Changing an antibody Fv against BTH_I0359

The target was protein BTH_I0359 from Burkholderia thailandensis: MQMIYNSPNYCVVEFPPQDGHHAMNSGGYEIVDKNAQREIFIDGELAARFREHVKQLIQAEPSLDEVDEFLGQFDSLMTQPVVLH

The starting Fv, with each chain numbered sequentially: VH: QVQLVQSGAEVKKPGASVKVSCKASGYTFTSYDINWMRQAPGQGLEWMGWISFLSGYTTYADKFQGRVTFTLDTSISTAYMELSRLRSDDTAVYYCARSEVILGRLEYWGQGTLVTVSS VL: DVVMTQSPLSLPVTLGQPASISCRSSQSSLNSVLSSLLHWYLQKPGQSPQLLIYLVSNRASGVPDRFSGSGSGTDFTLKISRVEAEDVGVYYCMQTSQTPFTFGQGTKLEIK

Folding the sequences together gives this model.
Amino acid sequence: MQMIYNSPNYCVVEFPPQDGHHAMNSGGYEIVDKNAQREIFIDGELAARFREHVKQLIQAEPSLDEVDEFLGQFDSLMTQPVVLH
Amino acid sequence: QVQLVQSGAEVKKPGASVKVSCKASGYTFTSYDINWMRQAPGQGLEWMGWISFLSGYTTYADKFQGRVTFTLDTSISTAYMELSRLRSDDTAVYYCARSEVILGRLEYWGQGTLVTVSS
Amino acid sequence: DVVMTQSPLSLPVTLGQPASISCRSSQSSLNSVLSSLLHWYLQKPGQSPQLLIYLVSNRASGVPDRFSGSGSGTDFTLKISRVEAEDVGVYYCMQTSQTPFTFGQGTKLEIK
């Protein structure tokens, strides 16, 4: 797993695809809203949708504010508090 | 303040094509897609696909693959849906609607465009 | 494709009484995030559809609090606590967890 984005407001950790022989596993992402102290893990179709949009967004050379605005779409899905170990 | 305004009603013969426009205003493009739906008379809603305003990337429902093309003219903030080889069962109201890339909720809808296909 | 099945398809209701609409997904998704990508729309007579509820239970802007949504997994419910004349129309559930995005068949709510 690898942190791929870190701003004052959000961070994103990428989990690479598992080479499973039984299920479509495209890997996943953990997205943290630092201000709300909440997080979400996405996989499957939603992770694929996220990955495709991130490719397009990077090509547009976005600011941190533009990336944070996009990541803010996940706030309505975030029901879990950040787990600190 | 977010508005989606569609082109007017069309009457077509079988075998023709139709191109419906959807002009968007009141928002920035970077986080949203334009979706296309249709609704045959007295029937339910059917999703046809979406196009990203950021990049022009498209996803089509398999049923329409090969007959439908989504395009953009970003200079006038307008999305287009073109449906070719029209059949009588393509008679429907066609809608555009904006969604977030991630959530896919259709918060803002165009007014609809009636396309009638008759011989 | 994911099939969304609504029940009932026709719902006559007396003004002021509660109404309930069921939506079931054919998707056997186990992930609570994916199952939360479920939205409700109302199409009033002669109008475009309008968003009522998104992500199972969140009311869209301007939607009265007599509308509520609930559910998890594959079973979802839209409730209207007290039906008003302006609530007449066809209600659709929609899943956005997997392309193609799919709607339920619609539930026509009428005042009897």

All structures and binding effects described here were computed, and none was measured.

The first candidate, heavy-chain Ile102Val in CDR-H3, left predicted binding about unchanged. Like isoleucine, valine sat against target Phe50, Phe70 and Phe74, and it also packed against target Leu46 and Arg49. Its backbone kept the hydrogen bond to target Arg49, while the one to target Gln73 passed to heavy-chain Leu103. This hydrophobic pocket seemed to accept either branched side chain. The starting design remained the template, the running best on which each new candidate was built.

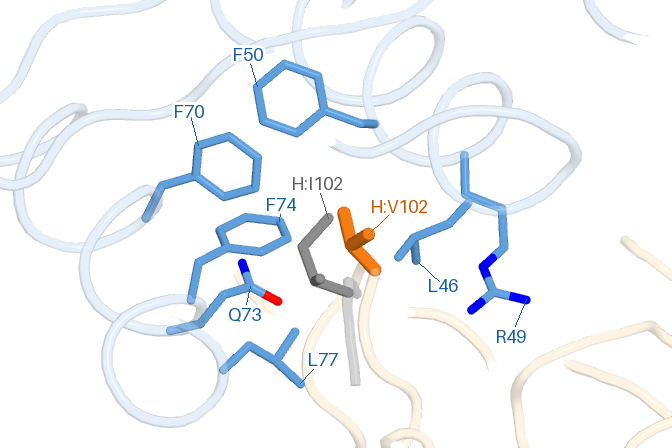
Heavy-chain Ile102Val, with the old side chain in gray, the new one in orange, and target residues including Phe50, Phe70 and Phe74 in blue. Only one of the repeated predictions is pictured each time, with dashes for its possible hydrogen bonds; the description keeps to bonds found in a majority of the models.

Next came heavy-chain Asp33Asn, Val101Pro, Ile102Val and Glu107Asp, which together were predicted to bind better. In CDR-H3, Pro101 kept valine's contact with target His53 and added target Phe70, while Val102 occupied the pocket with backbone hydrogen bonds to target Arg49 and Gln73. Heavy-chain positions 33 and 107 had no stable target contact before or after. Proline may have stiffened the loop in a useful shape, but no single change could be credited. This became the template.

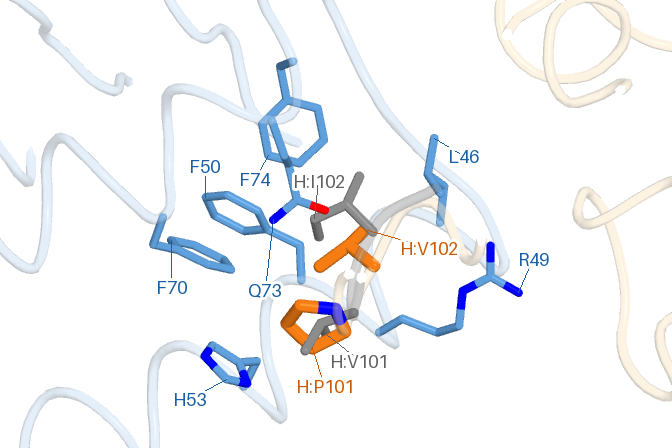
Heavy-chain Val101Pro and Ile102Val with target Arg49, Phe50, His53, Phe70 and Phe74.

Light-chain Phe101Gln in CDR-L3 was predicted to be neutral and was not kept. The ring had rested against target Arg49, which glutamine only grazed. Light-chain Thr99 picked up a hydrogen bond to that arginine, perhaps making up for the lost packing.

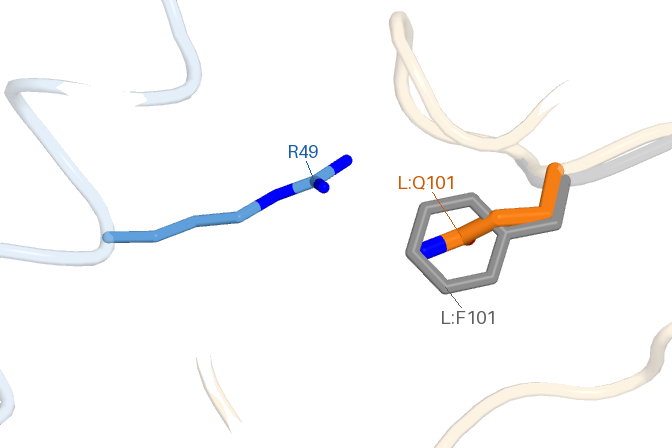
Light-chain Phe101Gln with target Arg49.

With heavy-chain Pro101Tyr, predicted binding was greatly reduced. Tyrosine still met target His53 but lost target Phe70, and heavy-chain Leu54 came away from target His53 and Leu57. New CDR-H2 hydrogen bonds to target Gln56 did not compensate. The ring was probably too bulky for a site that had accommodated valine and proline.

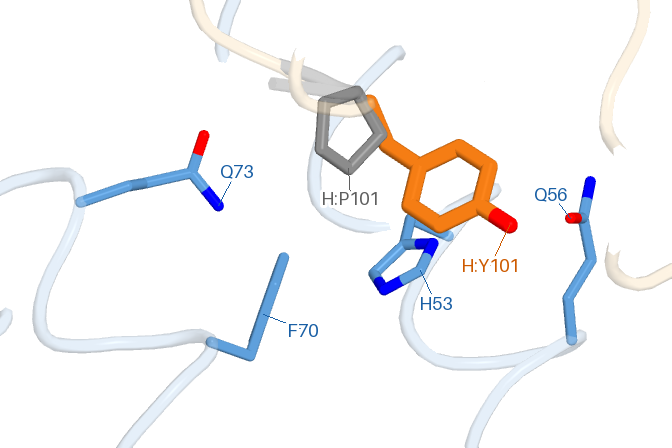
Heavy-chain Pro101Tyr with target His53, Gln56, Phe70 and Gln73.

A candidate combining heavy-chain Phe53Arg, Leu54Tyr and Val102Tyr with light-chain Thr99Ile was predicted to bind far worse. The Fv docked differently. Heavy-chain Tyr102 left the phenylalanine pocket for target Ile42, Asp43 and Leu46, heavy-chain Tyr54 lost leucine's helix contacts, and light-chain position 99 moved from target Glu45 to Ser76 and Leu77. Heavy-chain position 53 had no lasting contact either way. With so much rearranged, the individual effects could not be separated.

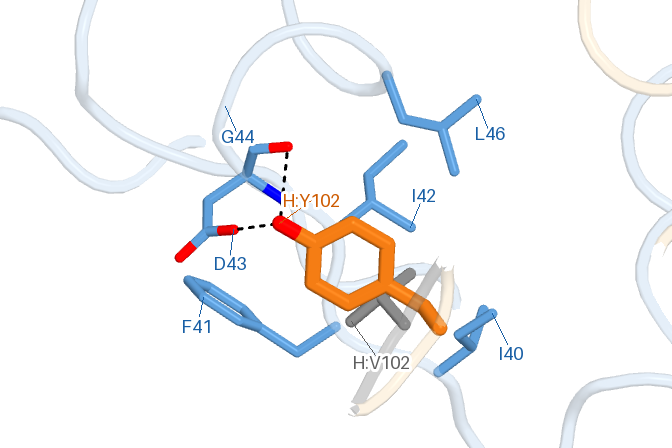
Heavy-chain Val102Tyr with target Ile42, Asp43 and Leu46, the old binder overlaid on the new pose.

Heavy-chain Leu103Ala in CDR-H3 was predicted to be deleterious. Leucine had lain against target Leu46, Gln73, Phe74 and Leu77. Alanine kept the packing and backbone hydrogen bond at target Gln73 but could not reach the hydrophobic residues, which suggested that covering them mattered.

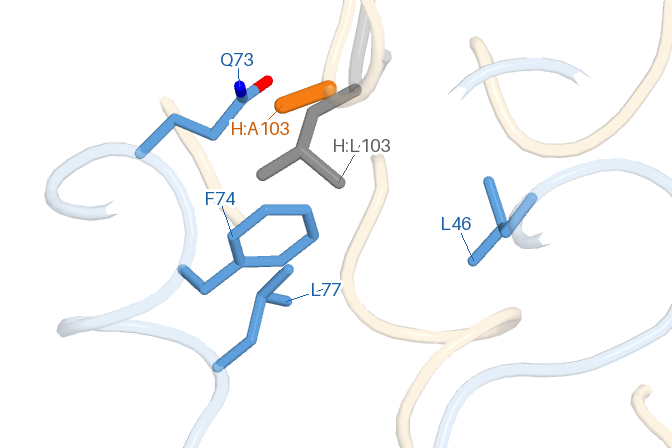
Heavy-chain Leu103Ala with target Leu46, Gln73, Phe74 and Leu77.

At the same site, heavy-chain Leu103Ser was far inferior by the score. Serine lost the hydrophobic contacts and also the backbone bond to target Gln73, leaving only a faint touch on target Arg49. A small polar group apparently suited this greasy patch even less than alanine's methyl, so leucine stayed.

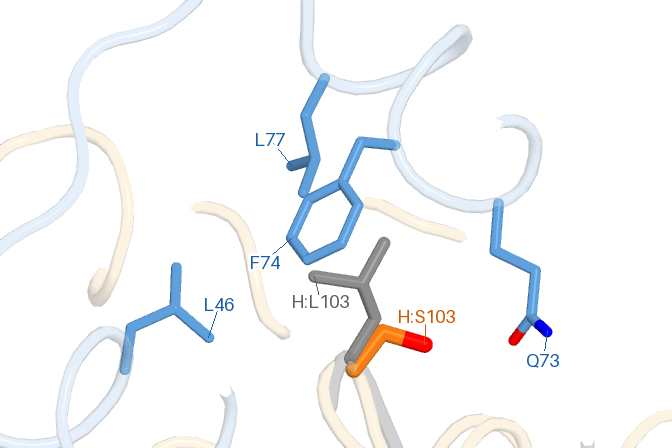
Heavy-chain Leu103Ser with target Leu46, Gln73, Phe74 and Leu77.

Predicted binding was essentially unchanged by heavy-chain Glu100Thr in CDR-H3. Threonine kept glutamate's packing against target Gln73 and added a hydrogen bond to it, but heavy-chain Val102 lost target Leu46 and light-chain Leu55 lost target Ser76. The gains and losses may have cancelled, and the template kept glutamate.

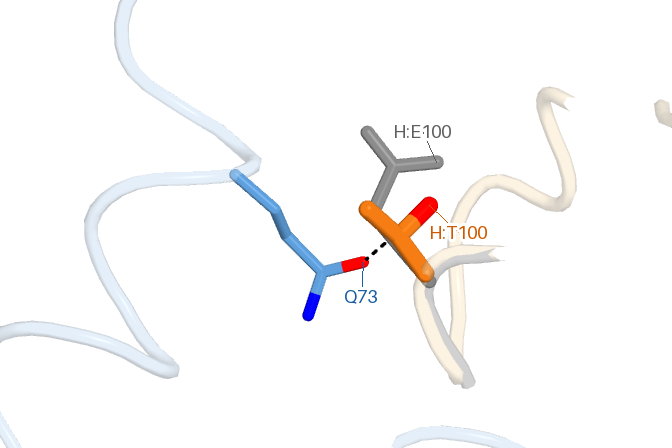
Heavy-chain Glu100Thr with target Gln73.

Heavy-chain Val102Ser was predicted to bind about as well as the template. The pose was different, however, with serine against target Ile40 and Ile42, away from the phenylalanines that had surrounded valine. The tie was therefore no evidence that the pocket accepted a polar residue, and the change was not carried forward.

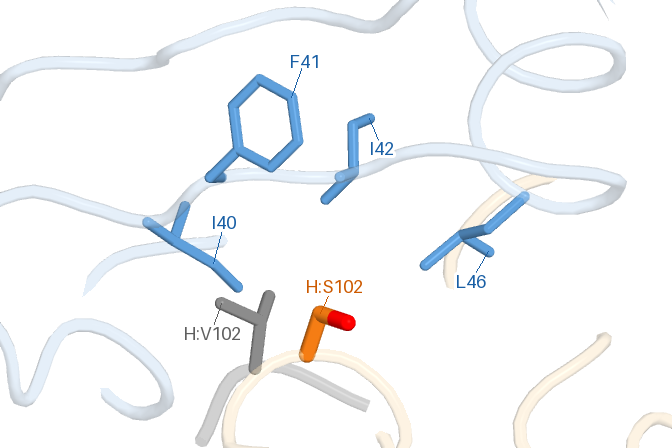
Heavy-chain Val102Ser with target Ile40, Phe41, Ile42 and Leu46, the old binder overlaid on the new pose.

Heavy-chain Glu100Gln and Leu103Trp, together with light-chain Val33Tyr and Asn58Gln, sharply reduced predicted binding. The Fv could not be placed reliably, so there were no new contacts to interpret. Large aromatics had replaced a leucine on the target's Phe74 patch and a valine on target Ile40, which made crowding a possible but untested cause.

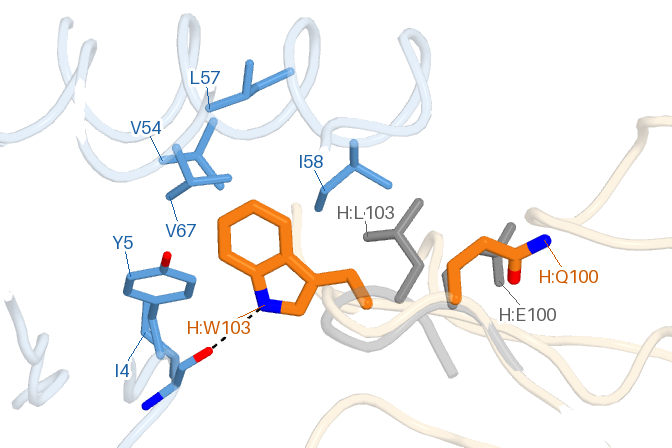
Heavy-chain Leu103Trp and Glu100Gln with target Ile4, Tyr5, Val54 and Leu57, the old binder overlaid on the new pose.

On its own, heavy-chain Val102Tyr was predicted to be strongly deleterious. Tyrosine stayed at valine's site and hydrogen-bonded to the target backbone at Gln73 and Phe74, but it lost target Phe50, and heavy-chain Leu103 lost target Phe74. The larger ring seemed unable to settle in without disturbing its neighbour.

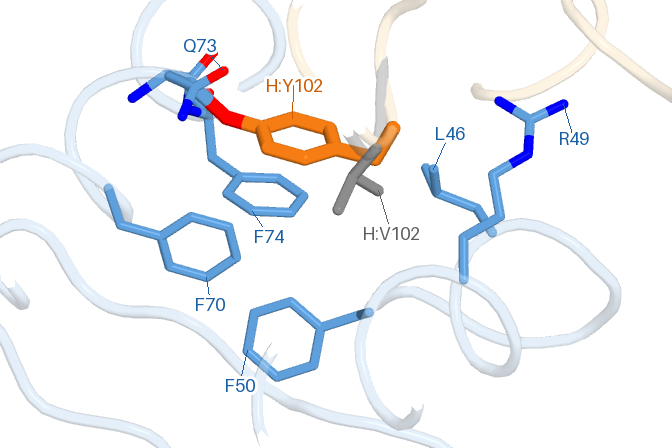
Heavy-chain Val102Tyr with target Arg49, Phe50, Phe70, Gln73 and Phe74.

The heavy-chain Glu100Asn candidate was predicted to bind worse. Like threonine, asparagine added a hydrogen bond to target Gln73 while keeping the packing there, so the local contacts did not explain the difference. The cost may have lain elsewhere, since heavy-chain Leu54 lost target His53 and light-chain Asn31 lost its bond to target Asp43.

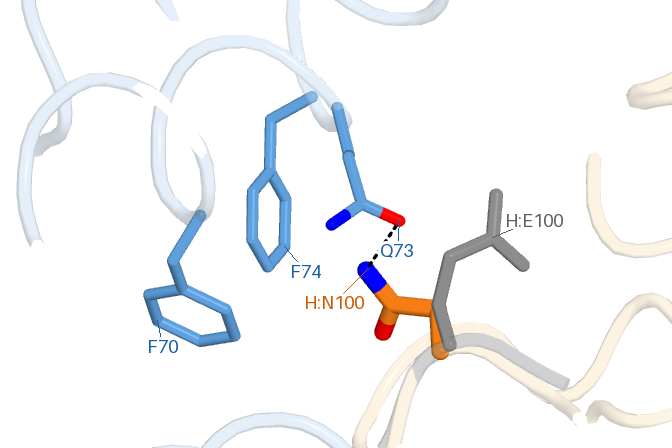
Heavy-chain Glu100Asn with target Phe70, Gln73 and Phe74.

Heavy-chain Thr30Tyr plus light-chain Val33Trp, Ser36Gln and Asn58Thr was inferior by the score. In CDR-L1, tryptophan extended valine's contact with target Ile40 to Phe41, Thr79 and Gln80, and light-chain Asn31 traded its bond to target Asp43 for one to the backbone of target Phe41. The other changed residues made little or no contact. The contacts gave no clear reason for the decline, and the set was dropped.

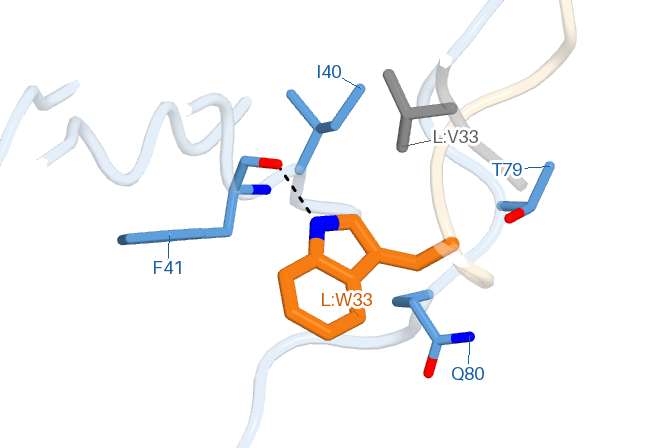
Light-chain Val33Trp with target Ile40, Phe41, Thr79 and Gln80, the old binder overlaid on the new pose.

Heavy-chain Ser31Asn in CDR-H1 improved predicted binding. Serine had only brushed target Glu69. Asparagine hydrogen-bonded to target His53, Glu69 and the backbone of Glu66, and packed against target Phe70. Its amide, which reaches farther and can both donate and accept hydrogen bonds, appeared well suited to bridging these helical segments. The change joined the template.

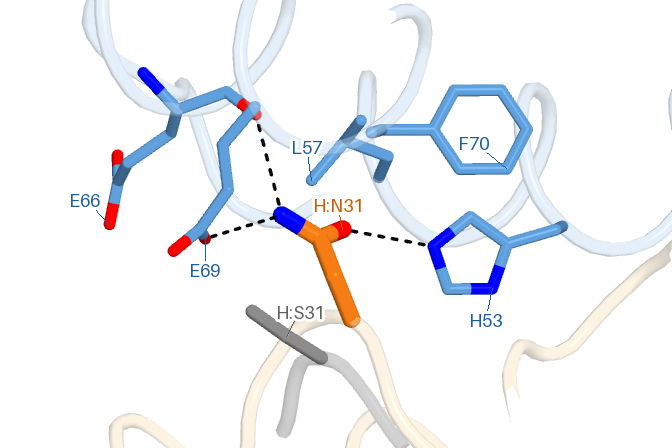
Heavy-chain Ser31Asn with target His53, Glu66, Glu69 and Phe70.

Light-chain Thr99Ile in CDR-L3, now tried alone, was predicted to be slightly beneficial. The backbone hydrogen bond to target Glu45 remained, while packing replaced threonine's side-chain bond to it. Elsewhere, heavy-chain Asn31 gained a backbone bond to target Gln73 as heavy-chain Val102 lost contact with that residue. Isoleucine may have covered the nonpolar part of the glutamate a little better, and it was kept in the template.

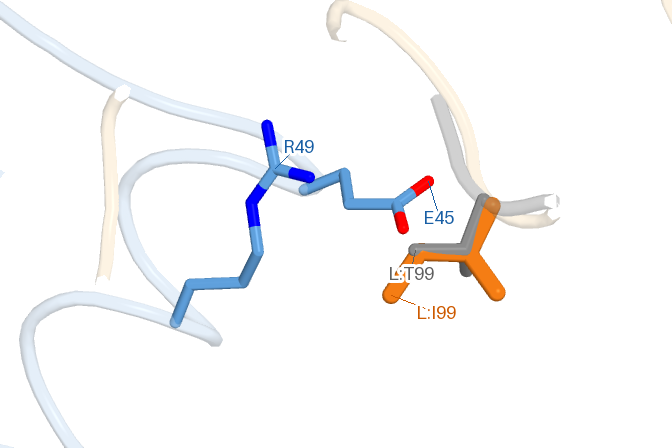
Light-chain Thr99Ile with target Glu45 and Arg49.

Predicted binding was reduced by light-chain Leu55Asn in CDR-L2. Leucine had packed against target Ser76 and Leu77, whereas asparagine hydrogen-bonded to the former and still touched the latter. Light-chain bonds to target Asp43 and Glu45 also disappeared. An amide is costly to strip of water and was probably a poorer partner for the target's leucine.

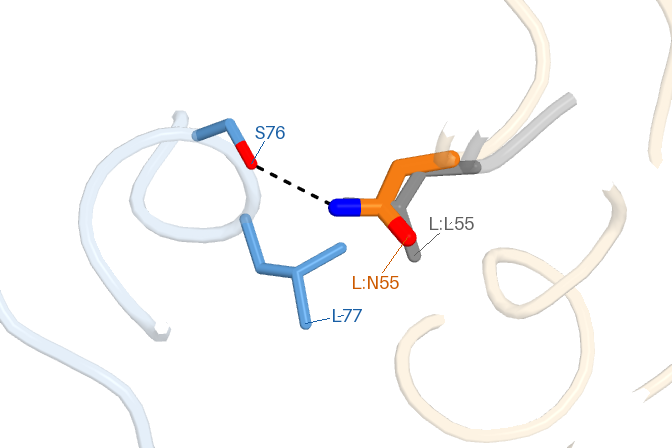
Light-chain Leu55Asn with target Ser76 and Leu77.

Heavy-chain Val102Phe was predicted to bind much worse. The ring reached target Ile42 but gave up valine's contact with target Phe70. Heavy-chain Asn31 also lost its bonds to target His53 and Gln73, and heavy-chain Trp50 came off target Arg49. Together with the tyrosine result, this pointed to ring size rather than the hydroxyl as the problem.

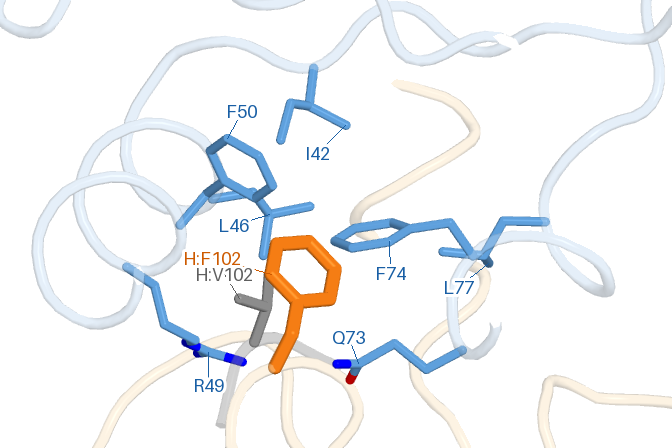
Heavy-chain Val102Phe with target Ile42, Leu46, Arg49, Phe50 and Phe74.

The combination of heavy-chain Tyr32Thr and Pro101Gln with light-chain Val33Leu and Gln98Arg was far inferior by the score. In its altered pose, light-chain Leu33 took over much of the pocket, at target Leu46, Arg49, Phe50 and Phe74. Heavy-chain Gln101 lost proline's hold on target His53 and Phe70, heavy-chain Thr32 had no stable contact, and light-chain Arg98 met target Ser76. Losing proline may have contributed, but this candidate did not isolate that.

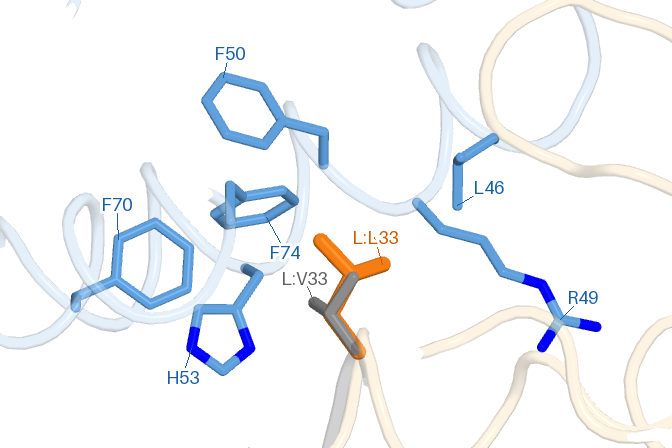
Light-chain Val33Leu with target Leu46, Arg49, Phe50 and Phe74, the old binder overlaid on the new pose.

Light-chain Tyr54Leu, a framework change, was predicted to be neutral and was not adopted. Both side chains merely skimmed target Ser76, so the position probably contributed little, and contacts elsewhere shifted in both directions.

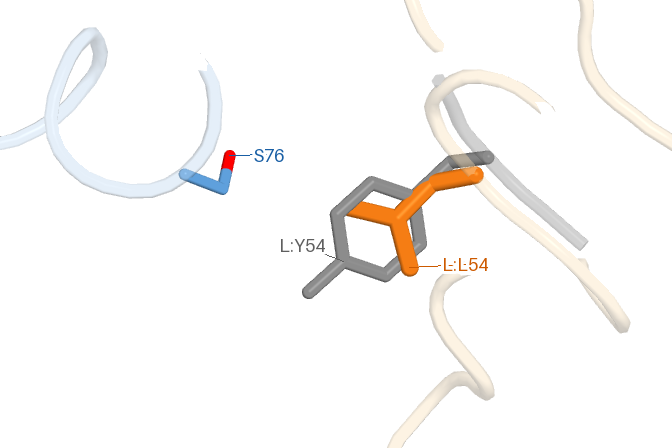
Light-chain Tyr54Leu with target Ser76.

The best design overall carried heavy-chain Ser31Asn, Asp33Asn, Val101Pro, Ile102Val and Glu107Asp, plus light-chain Thr99Ile. It was predicted to bind far better than the start, with a confidently modelled interface.

Its sequence was: VH: QVQLVQSGAEVKKPGASVKVSCKASGYTFTNYNINWMRQAPGQGLEWMGWISFLSGYTTYADKFQGRVTFTLDTSISTAYMELSRLRSDDTAVYYCARSEPVLGRLDYWGQGTLVTVSS VL: DVVMTQSPLSLPVTLGQPASISCRSSQSSLNSVLSSLLHWYLQKPGQSPQLLIYLVSNRASGVPDRFSGSGSGTDFTLKISRVEAEDVGVYYCMQTSQIPFTFGQGTKLEIK

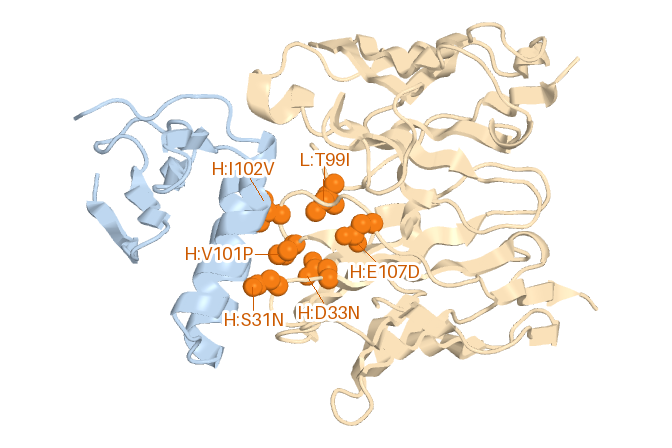
The whole final complex, with the target in pale blue, the binder in pale orange, and side chains that differ from the start as orange spheres.

Overall, the predictions favored a compact, hydrophobic CDR-H3 tip in the target pocket formed by Leu46, Phe50, Phe70 and Phe74. On the heavy chain, that meant valine or isoleucine at 102 with its backbone bonded to target Arg49, and leucine at 103. Beside them, Pro101 lay against target His53 and Phe70, although its benefit was seen only as part of a group.

Around that core, they favored heavy-chain Asn31 bridging target His53, Glu66 and Glu69, light-chain Leu55 against target Ser76 and Leu77, and, slightly, light-chain Ile99 against target Glu45. The final model also had CDR-H2 along target Glu52, Gln56 and Leu57, and CDR-L1 on target Ile40, Asp43 and Leu46.

The changes to avoid, by these predictions, were tyrosine at heavy-chain 101, aromatic rings at heavy-chain 102, small residues at heavy-chain 103, and asparagine at heavy-chain 100 or light-chain 55. An extra hydrogen bond was not enough in itself, and seemed to help most when the existing packing stayed intact.